# Designing a Nanobody Interface against Ribosomal Protein bS18 N-Acetyltransferase

The target is the [ribosomal protein bS18]-alanine N-acetyltransferase from Acholeplasmataceae, possibly a single domain of it. The binder is a nanobody, numbered sequentially along the chain shown rather than by an antibody scheme.

Target sequence: MIRKASLDDLQTIVDLENKVFGHTLGYAFLKQELLENEFSRMYVYTKNNQIIAYLSYRQIDTNADILNFLVDTPFQNQGIGKSLFEHVLLDMKEDGVNSLVLEVRTSNERAIYFYKKYGATIVTTIKNYYETEDAYMMYMEVK

Starting nanobody: QVQLVESGGGLVQPGRSLRLSCAASGYIIEYFYSAWYRQAPGKQRELVASITSKGKTKYADSVKGRFTISRDNGKNTVYLQMNSLKPEDTAVYYCNVGLRDYWGQGTQVTVSS

Modelled complex:
């Protein structure tokens, strides 16, 4: 169901990033994050041994920052994103994290609404963060 | 665009002080973990000081009591106050803000008599 990512998951994650976002952080970057970055955390949501969502974030001391969070298109709007995000928030809380930052495309109204339900607020706009689009920088407390 | 600009380095005599600044744009640094690192010639980059979004600070043992990290949210700037400088503090000092790989270009500190 929900588990930590492993090396064998990385190509699938790259494929999902390309499918859902139209771009990827790349296999080499994700491999370095998984194997060499002590601050990195990666979780996958599986159904019938198929990865259908993933969330990658970094945490250090009491702070965390989301790198990528996706649900595969056919599985969206089924509570999968909520389940994965809440699992990660519990792990952050257990580790003593109290502050979470993320970026979201300004046009992504659904993601903005999703994060606002957890108390996230828009704290600034980062111009051209996504080549052709601005990002909202959002902040929330981890309670 | 996120940018970090370090300043305040220079050549100073042992026992003197310097204050480094890291001005950020794009991010609002108040919400991030921020850190100063340094790298001496032929050595690995090492953590010098850090400050969390809630203001908790940590220091490398070699600088405790001499260096102070601080933040001015109104200026979106992180500082490193370096007192009682020693030759072994000679390095390029780098600011890092956020947990992404955003780094400034560094500022040289040279402590020499």
């Amino acid at each position: 169901m929900i588990r930590k990512a492993s090396l064998d998951d990385l190509q699938t994650i790259v494929d999902l990033e390309n499918k859902v976002f139209g771009h990827t952080l790349g296999y080499a970057f994700l491999k370095q994050e998984l194997l060499e970055n002590e601050f990195s955390r990666m979780y996958v949501y599986t159904k019938n041994n198929q990865i259908i969502a993933y969330l990658s974030y970094r945490q250090i001391d009491t702070n965390a920052d989301i790198l990528n969070f996706l649900v595969d298109t056919p599985f969206q709007n089924q509570g999968i994103g909520k389940s994965l995000f809440e699992h990660v928030l519990l792990d952050m809380k257990e580790d003593g994290v109290n502050s979470l930052v993320l970026e979201v495309r300004t046009s992504n109204e659904r993601a903005i609404y999703f994060y606002k339900k957890y108390g996230a607020t828009i704290v600034t706009t980062i111009k051209n963060y996504y080549e052709t689009e601005d990002a909202y920088m959002m902040y929330m407390e981890v309670k | 665009q996120v940018q970090l600009v370090e300043s305040g380095g220079g050549l100073v005599q042992p026992g003197r002080s310097l204050r480094l600044s890291c001005a950020a744009s794009g991010y609002i640094i108040e919400y991030f973990y921020s850190a100063w690192y340094r790298q001496a010639p032929g050595k690995q980059r090492e953590l010098v000081a850090s400050i969390t979004s809630k203001g908790k600070t940590k220091y490398a043992d070699s600088v405790k009591g001499r260096f102070t990290i601080s933040r001015d949210n109104g200026k979106n700037t992180v500082y490193l106050q370096m007192n009682s400088l020693k030759p072994e503090d000679t390095a390029v000092y780098y600011c890092n803000v956020g947990l992404r790989d955003y780094w400034g270009q560094g500022t040289q500190v040279t402590v020499s008599s």

## The site and the starting interface

The modelled site lies mostly on the target's β-strands. Its centre is greasy, with V101, V123 and M137 beside Y139. Around this lie acidic residues (D61, D65, E103, E141), the basic R58, and polar N63 and S99. A loop carrying K127 and Y129 borders the site.

The starting nanobody meets the greasy centre with CDR1, through I28, Y31 and F32. CDR2 contributes S53 and the lysines K54 and K58, while CDR3 contributes L99, R100 and D101. Structures and binding effects alike are computed, not measured; however plausible, they remain predictions.

Each design below modifies the best one so far, called the baseline.

## Y31G

The first change is Y31→G, in CDR1. In the baseline, the tyrosine packs against target residues V123, M137 and Y139.

The change is predicted to be severely damaging, and the baseline stays as it was. The model no longer places the loop confidently at this position, so no new contacts can be read. Glycine has no side chain to fill the space, and the loss of the aromatic ring probably accounts for the drop.

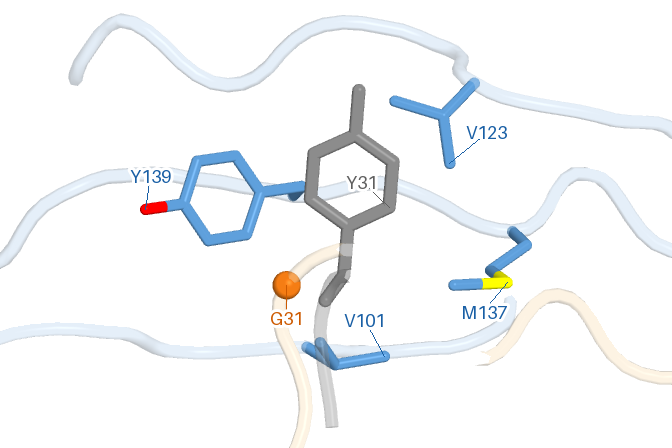
Close-up of Y31→G, with the old side chain in gray, the new one in orange and target residues V101, V123, M137 and Y139 in blue; the variant is laid onto the earlier design's pose. The close-ups each come from a single predicted structure, whose polar contacts are dashed; the discussion ignores those that don't recur across predictions.

## I28L, K58N and R100K

This design combines I28→L in CDR1, K58→N in CDR2 and R100→K in CDR3. I28 packs on T124 and M137, and K58 forms a salt bridge with D61. R100 is the busiest: it pairs with D65 and E103, packs on D65, and hydrogen-bonds to Y129 and to the backbone of I66.

Together the changes underperform in silico by a wide margin, and none is kept. L28 shifts its packing to V123 and T124, and N58 has no lasting contact with the target. K100 keeps E103 and the I66 backbone but loses Y129 and the salt bridge to D65. Uncharged asparagine cannot pair with D61, which may contribute, but the loss cannot be assigned to one change.

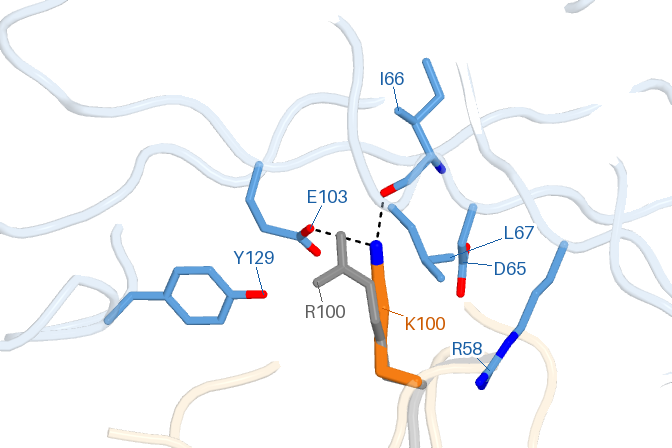
Close-up of R100→K, with target residues R58, D65, I66, L67, E103 and Y129.

## Y27R

Y27→R is a single change in CDR1. The baseline tyrosine hydrogen-bonds to E103 and packs on I126.

Computed binding goes down sharply, so Y27 remains. The model offers no reliable placement for the arginine. Its positive charge might have been expected to suit E103, but it lacks the aromatic ring that covers I126, a plausible reason for the loss.

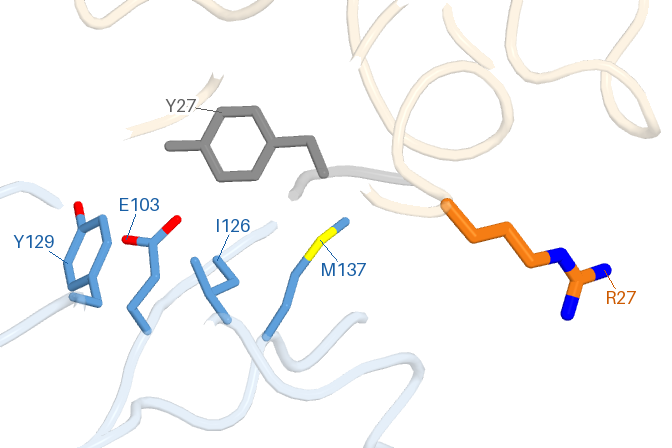
Close-up of Y27→R, laid onto the earlier design's pose, with target residues E103, I126, Y129 and M137.

## G26R, Y31L and R100S

Here G26→R and Y31→L alter CDR1, while R100→S alters CDR3. G26 makes only marginal contact with T124 and I126. Y31 covers V123, M137 and Y139, and R100 holds the D65, E103, I66 and Y129 contacts described above.

The combination is predicted to be strongly deleterious, and the baseline is unchanged. None of the new residues is placed with confidence. Serine cannot replace arginine's charge, and leucine is greasy but not aromatic. Either could matter, though the design does not separate them.

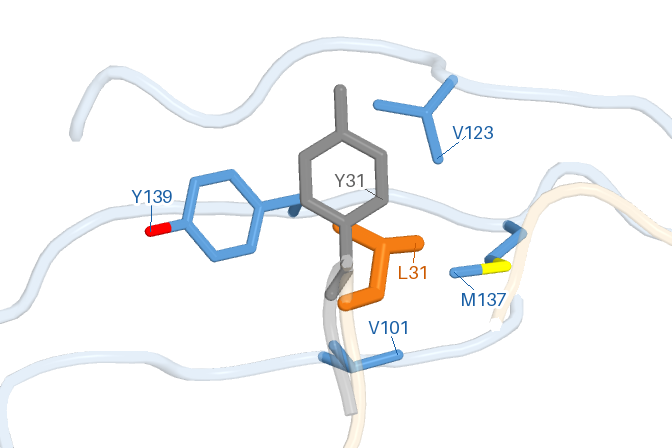
Close-up of Y31→L, laid onto the earlier design's pose, with target residues V101, V123, M137 and Y139.

## I29V and R100K

This design pairs I29→V in CDR1 with R100→K in CDR3. I29 has no lasting contact with the target, whereas R100 makes its full set of polar contacts and packs on D65.

The pair is predicted to be advantageous, a clear gain, and both changes enter the baseline. V29 still does not touch the target. K100 retains the salt bridge with E103 and the hydrogen bonds to Y129 and the I66 backbone, and now packs on L67. The backbone of L99 also gains a hydrogen bond to D65. Lysine preserves the positive charge that faces E103, but the contacts do not show which change brings the gain.

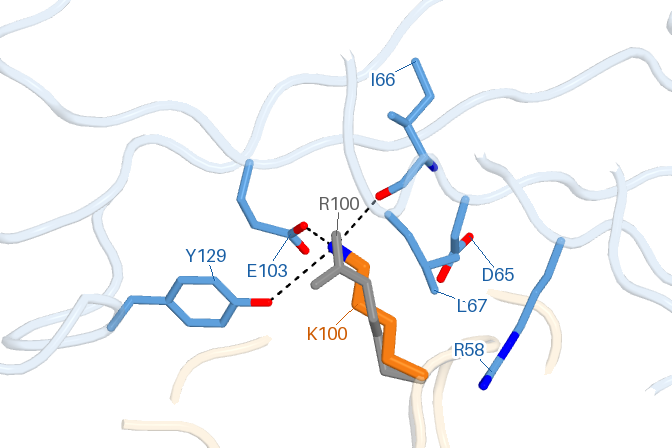
Close-up of R100→K, with target residues R58, D65, I66, L67, E103 and Y129.

## I28G, K100R and D101S

Three changes are made: I28→G in CDR1, and K100→R and D101→S in CDR3. In the new baseline I28 packs on T124, K100 holds E103, Y129 and the I66 backbone, and D101 forms a salt bridge with R58.

Computed binding falls heavily, and all three are dropped. No trustworthy placement emerges for the altered residues. Glycine removes the greasy side chain at 28, and serine cannot offer R58 a negative charge. Both are reasonable suspects, but neither is tested alone here.

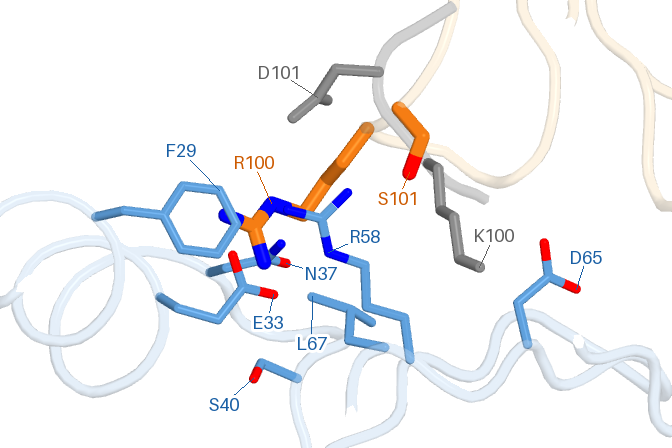
Close-up of K100→R and D101→S, laid onto the earlier design's pose, with target residues F29, E33, N37, S40, R58, D65 and L67.

## I28L

I28→L is now made alone. The isoleucine packs on T124.

The change is predicted to be neutral, and isoleucine stays. L28 packs on both V123 and T124. The two side chains are similar in size and greasiness, which probably explains the even result.

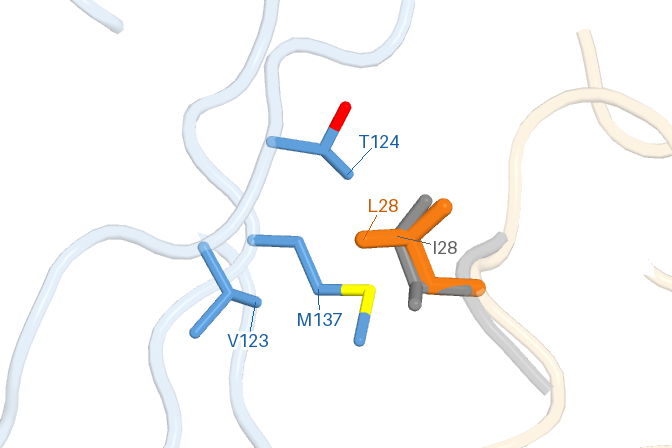
Close-up of I28→L, with target residues V123, T124 and M137.

## K54L, K58V and D101S

This design changes K54→L and K58→V in CDR2, and D101→S in CDR3. All three baseline residues are charged and paired: K54 with E141, K58 with D61, and D101 with R58. K54 also packs on N98.

The design falls far below the baseline in silico, which stands. The nanobody adopts a different pose, in which L54 packs on L25, F29 and L67, V58 packs on I126, and S101 hydrogen-bonds to N63. Removing three charged side chains probably weakens the original arrangement, but the share of each is unknown.

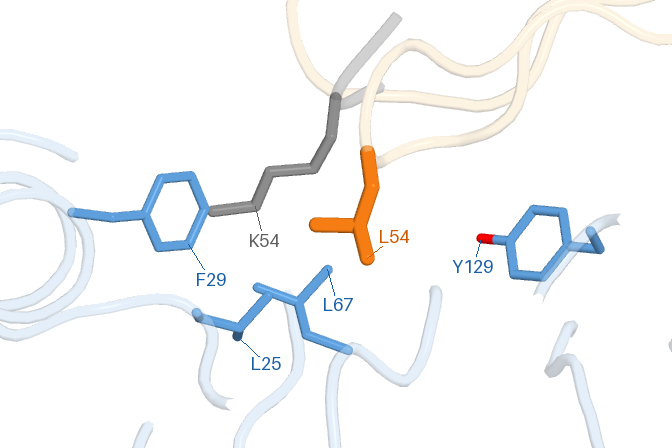
Close-up of K54→L, with the old binder laid onto the new pose and target residues L25, F29, L67 and Y129.

## F32L, Y33R and S53Q

F32→L and Y33→R fall in CDR1, and S53→Q in CDR2. F32 packs on D65, V101 and M137, and Y33 on I60 and N63. S53 hydrogen-bonds to N63 and S99, with a further backbone hydrogen bond to N63.

The trio is predicted to be beneficial, clearly so, and becomes part of the baseline. L32 keeps V101 and M137. R33 still packs on I60 and N63 and adds a salt bridge with D61. Q53 reaches N63, N98, S99 and Y139 through hydrogen bonds. There is a cost elsewhere, as K54 loses its salt bridge with E141 and Y31 its packing on M137. The new pairing of opposite charges at R33 is a likely help, but the gain belongs to the set.

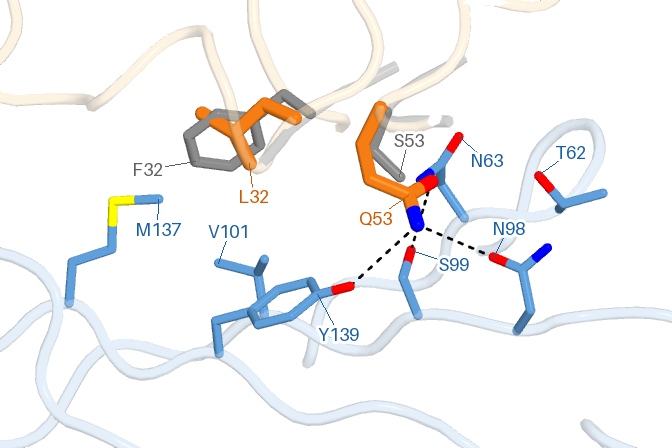
Close-up of S53→Q and F32→L, with target residues T62, N63, N98, S99, V101, M137 and Y139.

## Y31I, L32V and D101E

The next changes are Y31→I and L32→V in CDR1 and D101→E in CDR3. Y31 packs on V123 and Y139, L32 on V101 and M137, and D101 pairs with R58.

Predicted binding drops by a large margin, and the baseline is retained. Yet I31 touches V123, M137 and Y139, and E101 keeps the salt bridge with R58. The smaller V32 contacts only V101. These contacts do not fully explain so large a loss; the missing aromatic ring at 31 may play a part.

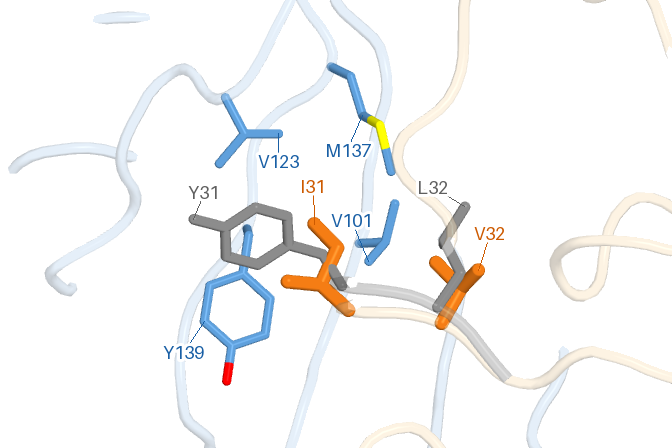
Close-up of Y31→I and L32→V, with target residues V101, V123, M137 and Y139.

## Q53N

Q53→N is a single change in CDR2. The glutamine hydrogen-bonds to N63, N98, S99 and Y139, and packs on S99.

The asparagine outperforms the glutamine in silico by a clear margin and joins the baseline. N53 keeps the hydrogen bonds to N63, S99 and Y139 but gives up N98. Around it, K54 recovers its salt bridge with E141 and the L99 backbone its hydrogen bond to D65, while K100 loses contact with D65. The shorter side chain may simply fit better while staying polar.

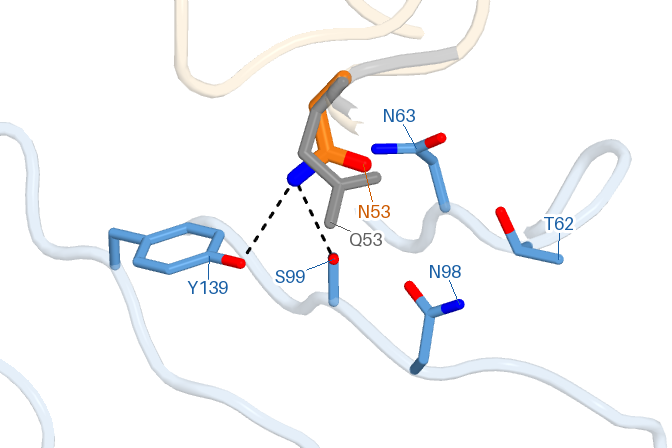
Close-up of Q53→N, with target residues T62, N63, N98, S99 and Y139.

## L32W

L32→W enlarges a CDR1 side chain that packs on V101 and M137.

The change is predicted to be highly deleterious, so leucine stays. W32 reaches N63, A64, D65 and V101 but leaves M137. R33 and L99 lose their packing on N63, and L99 also loses its backbone hydrogen bond to D65. Tryptophan's bulk probably crowds these neighbours.

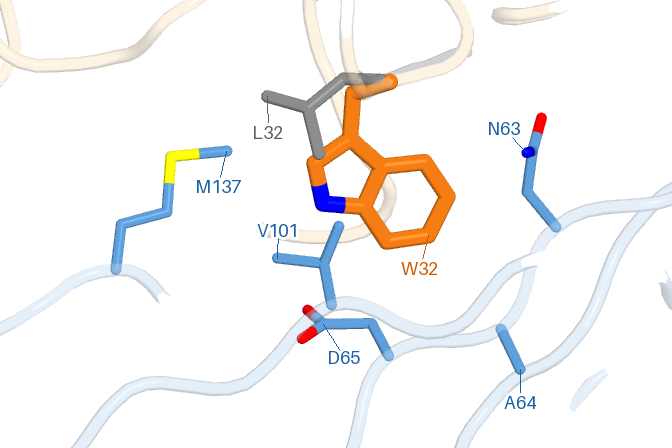
Close-up of L32→W, with target residues N63, A64, D65, V101 and M137.

## Y31V and T52Y

Y31→V in CDR1 is combined with T52→Y in CDR2. Y31 packs on V123 and Y139, while T52 only grazes D61, T62 and N63.

Together they are predicted to be very damaging, and neither is adopted. The model cannot settle either new residue against the target. Valine is smaller than tyrosine and has no ring, while tyrosine adds bulk at 52; the result does not tell these effects apart.

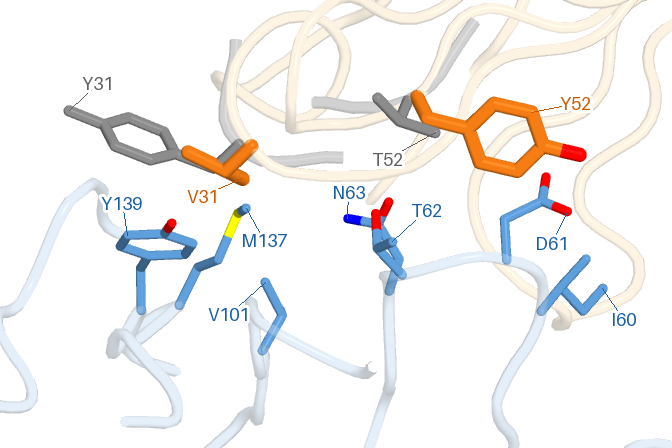
Close-up of Y31→V and T52→Y, laid onto the earlier design's pose, with target residues I60, D61, T62, N63, V101, M137 and Y139.

## K54N

K54→N tests a CDR2 lysine that packs on N98 and forms a salt bridge with E141.

Computed binding goes down, plainly though not drastically, and the lysine is kept. N54 scarcely reaches N98 and has no link to E141, and neighbouring N53 loses its hydrogen bond to S99. The likely reason is the loss of the positive charge opposite E141.

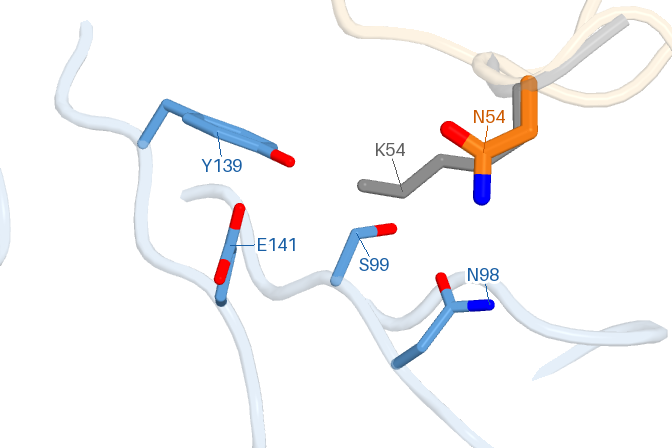
Close-up of K54→N, with target residues N98, S99, Y139 and E141.

## I28V

I28→V trims a CDR1 side chain that packs on T124 and M137.

The change is predicted to be tolerated, with essentially no difference, and the baseline keeps isoleucine. V28 packs on the same two residues. Valine is slightly smaller but equally greasy, consistent with the level outcome.

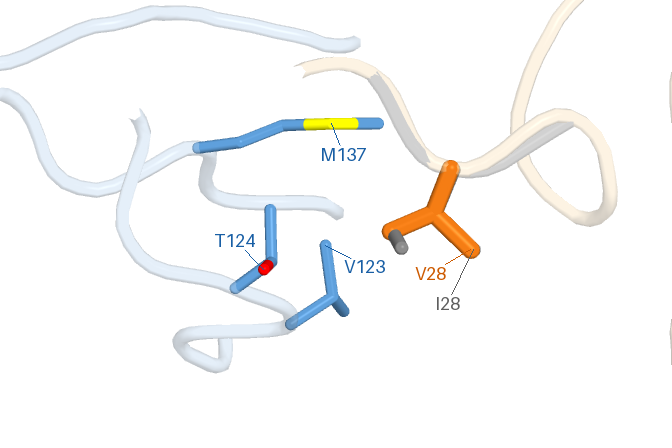
Close-up of I28→V, with target residues V123, T124 and M137.

## K100R and Y102F

Both changes are in CDR3: K100→R and Y102→F. K100 pairs with E103, packs on L67 and hydrogen-bonds to the I66 backbone. Y102 packs on Y129 and hydrogen-bonds to it.

The pair is predicted to be neutral, and the baseline is not altered. R100 keeps those contacts and adds hydrogen bonds to Y129 and the L67 backbone. F102 still packs on Y129 but loses the hydrogen bond, and L99 no longer packs on N63. Arginine preserves the charge and phenylalanine the ring, which may be why little changes overall.

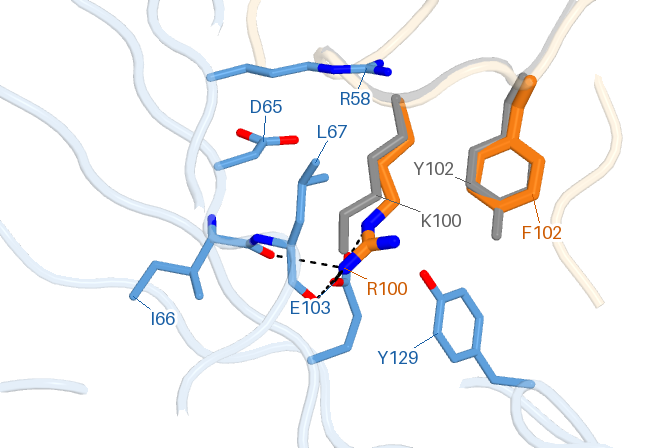
Close-up of K100→R and Y102→F, with target residues R58, D65, I66, L67, E103 and Y129.

## Y27F, I28S and Y102N

Y27→F and I28→S alter CDR1, and Y102→N alters CDR3. Y27 hydrogen-bonds to E103 and packs on I126, I28 packs on T124 and M137, and Y102 packs on and hydrogen-bonds to Y129.

The design underperforms in silico by a clear margin, and its changes are discarded. F27 and S28 make only marginal contact, and N102 has no lasting one. At the edge of the site, Q1 loses its backbone pairing with K127, and V2 its packing on Y129. The set gives up both greasy and aromatic surface, a probable cause that cannot be narrowed to one position.

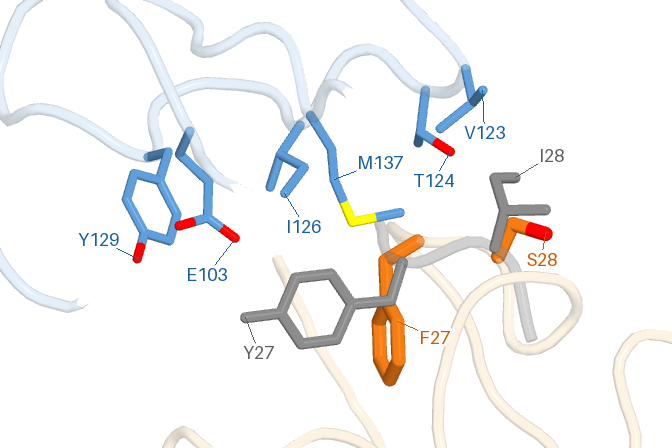
Close-up of Y27→F and I28→S, with target residues E103, V123, T124, I126, Y129 and M137.

## Y31T and K100R

The last design joins Y31→T in CDR1 to K100→R in CDR3. Y31 packs on V123 and Y139, and K100 holds E103, L67 and the I66 backbone.

Predicted binding collapses, and the baseline stands. Neither new residue has a dependable placement. K100→R was neutral alongside Y102→F, so suspicion falls on Y31→T: threonine is small and lacks the ring.

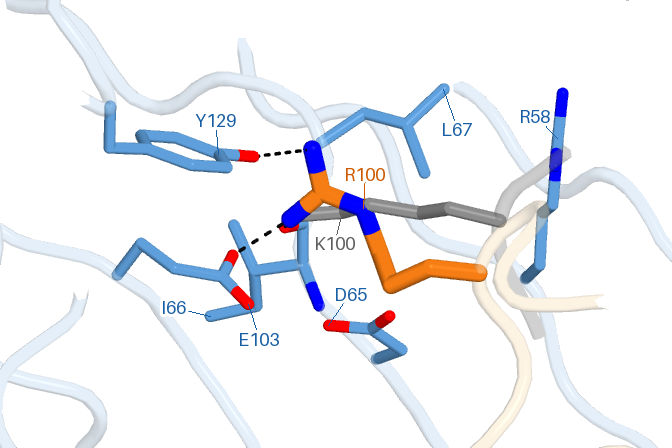
Close-up of K100→R, with target residues R58, D65, I66, L67, E103 and Y129.

## The final design

The overall best is the design reached with Q53→N. Relative to the start it carries I29→V, F32→L, Y33→R, S53→N and R100→K, and it is predicted to bind far better.

Final nanobody: QVQLVESGGGLVQPGRSLRLSCAASGYIVEYLRSAWYRQAPGKQRELVASITNKGKTKYADSVKGRFTISRDNGKNTVYLQMNSLKPEDTAVYYCNVGLKDYWGQGTQVTVSS

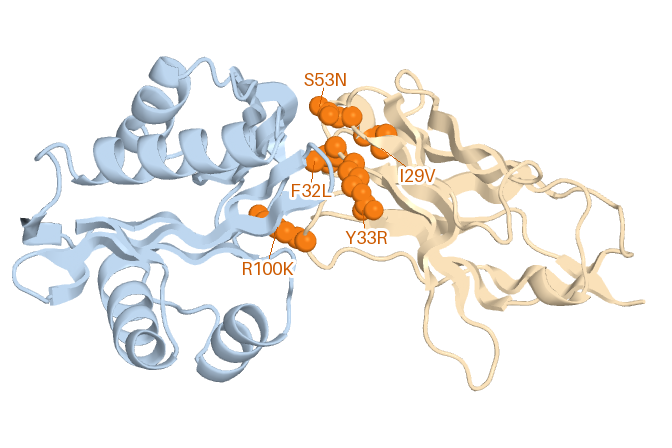
The whole final complex, with the target in pale blue, the binder in pale orange and the side chains that differ from the start as orange spheres.

## What this target wants from a binder

The predictions favor a greasy and aromatic CDR1 centre framed by well-placed charges. Position 31 is the most demanding. Tyrosine is preferred over V123 and Y139; glycine alone is severely damaging, and leucine, isoleucine, valine and threonine all appear in designs that lose heavily. Position 32 favors a mid-sized greasy residue: leucine serves well, tryptophan is too much, and valine is doubtful. Position 28 accepts isoleucine, leucine or valine, while glycine and serine occur only in losing combinations. Position 27 favors tyrosine and rejects arginine; phenylalanine is unproven.

Around this centre, charge should complement charge. Lysine at 54 suits E141, and asparagine there is worse. Lysine at 58 and arginine at 33 both face D61, though neither has been isolated. Position 100 wants a positive side chain near E103, and lysine and arginine look interchangeable. Aspartate at 101 pairs with R58; its replacements appear only in losing combinations, so its own weight is uncertain.

At position 53, a short polar side chain is favored, with asparagine ahead of glutamine beside N63, S99 and Y139. Position 102 favors an aromatic ring against Y129. L99, never varied here, contributes packing and backbone hydrogen bonds. The predictions advise against shrinking Y31, overfilling position 32 or removing the charge at K54, and they give reason for caution when several contact residues change at once.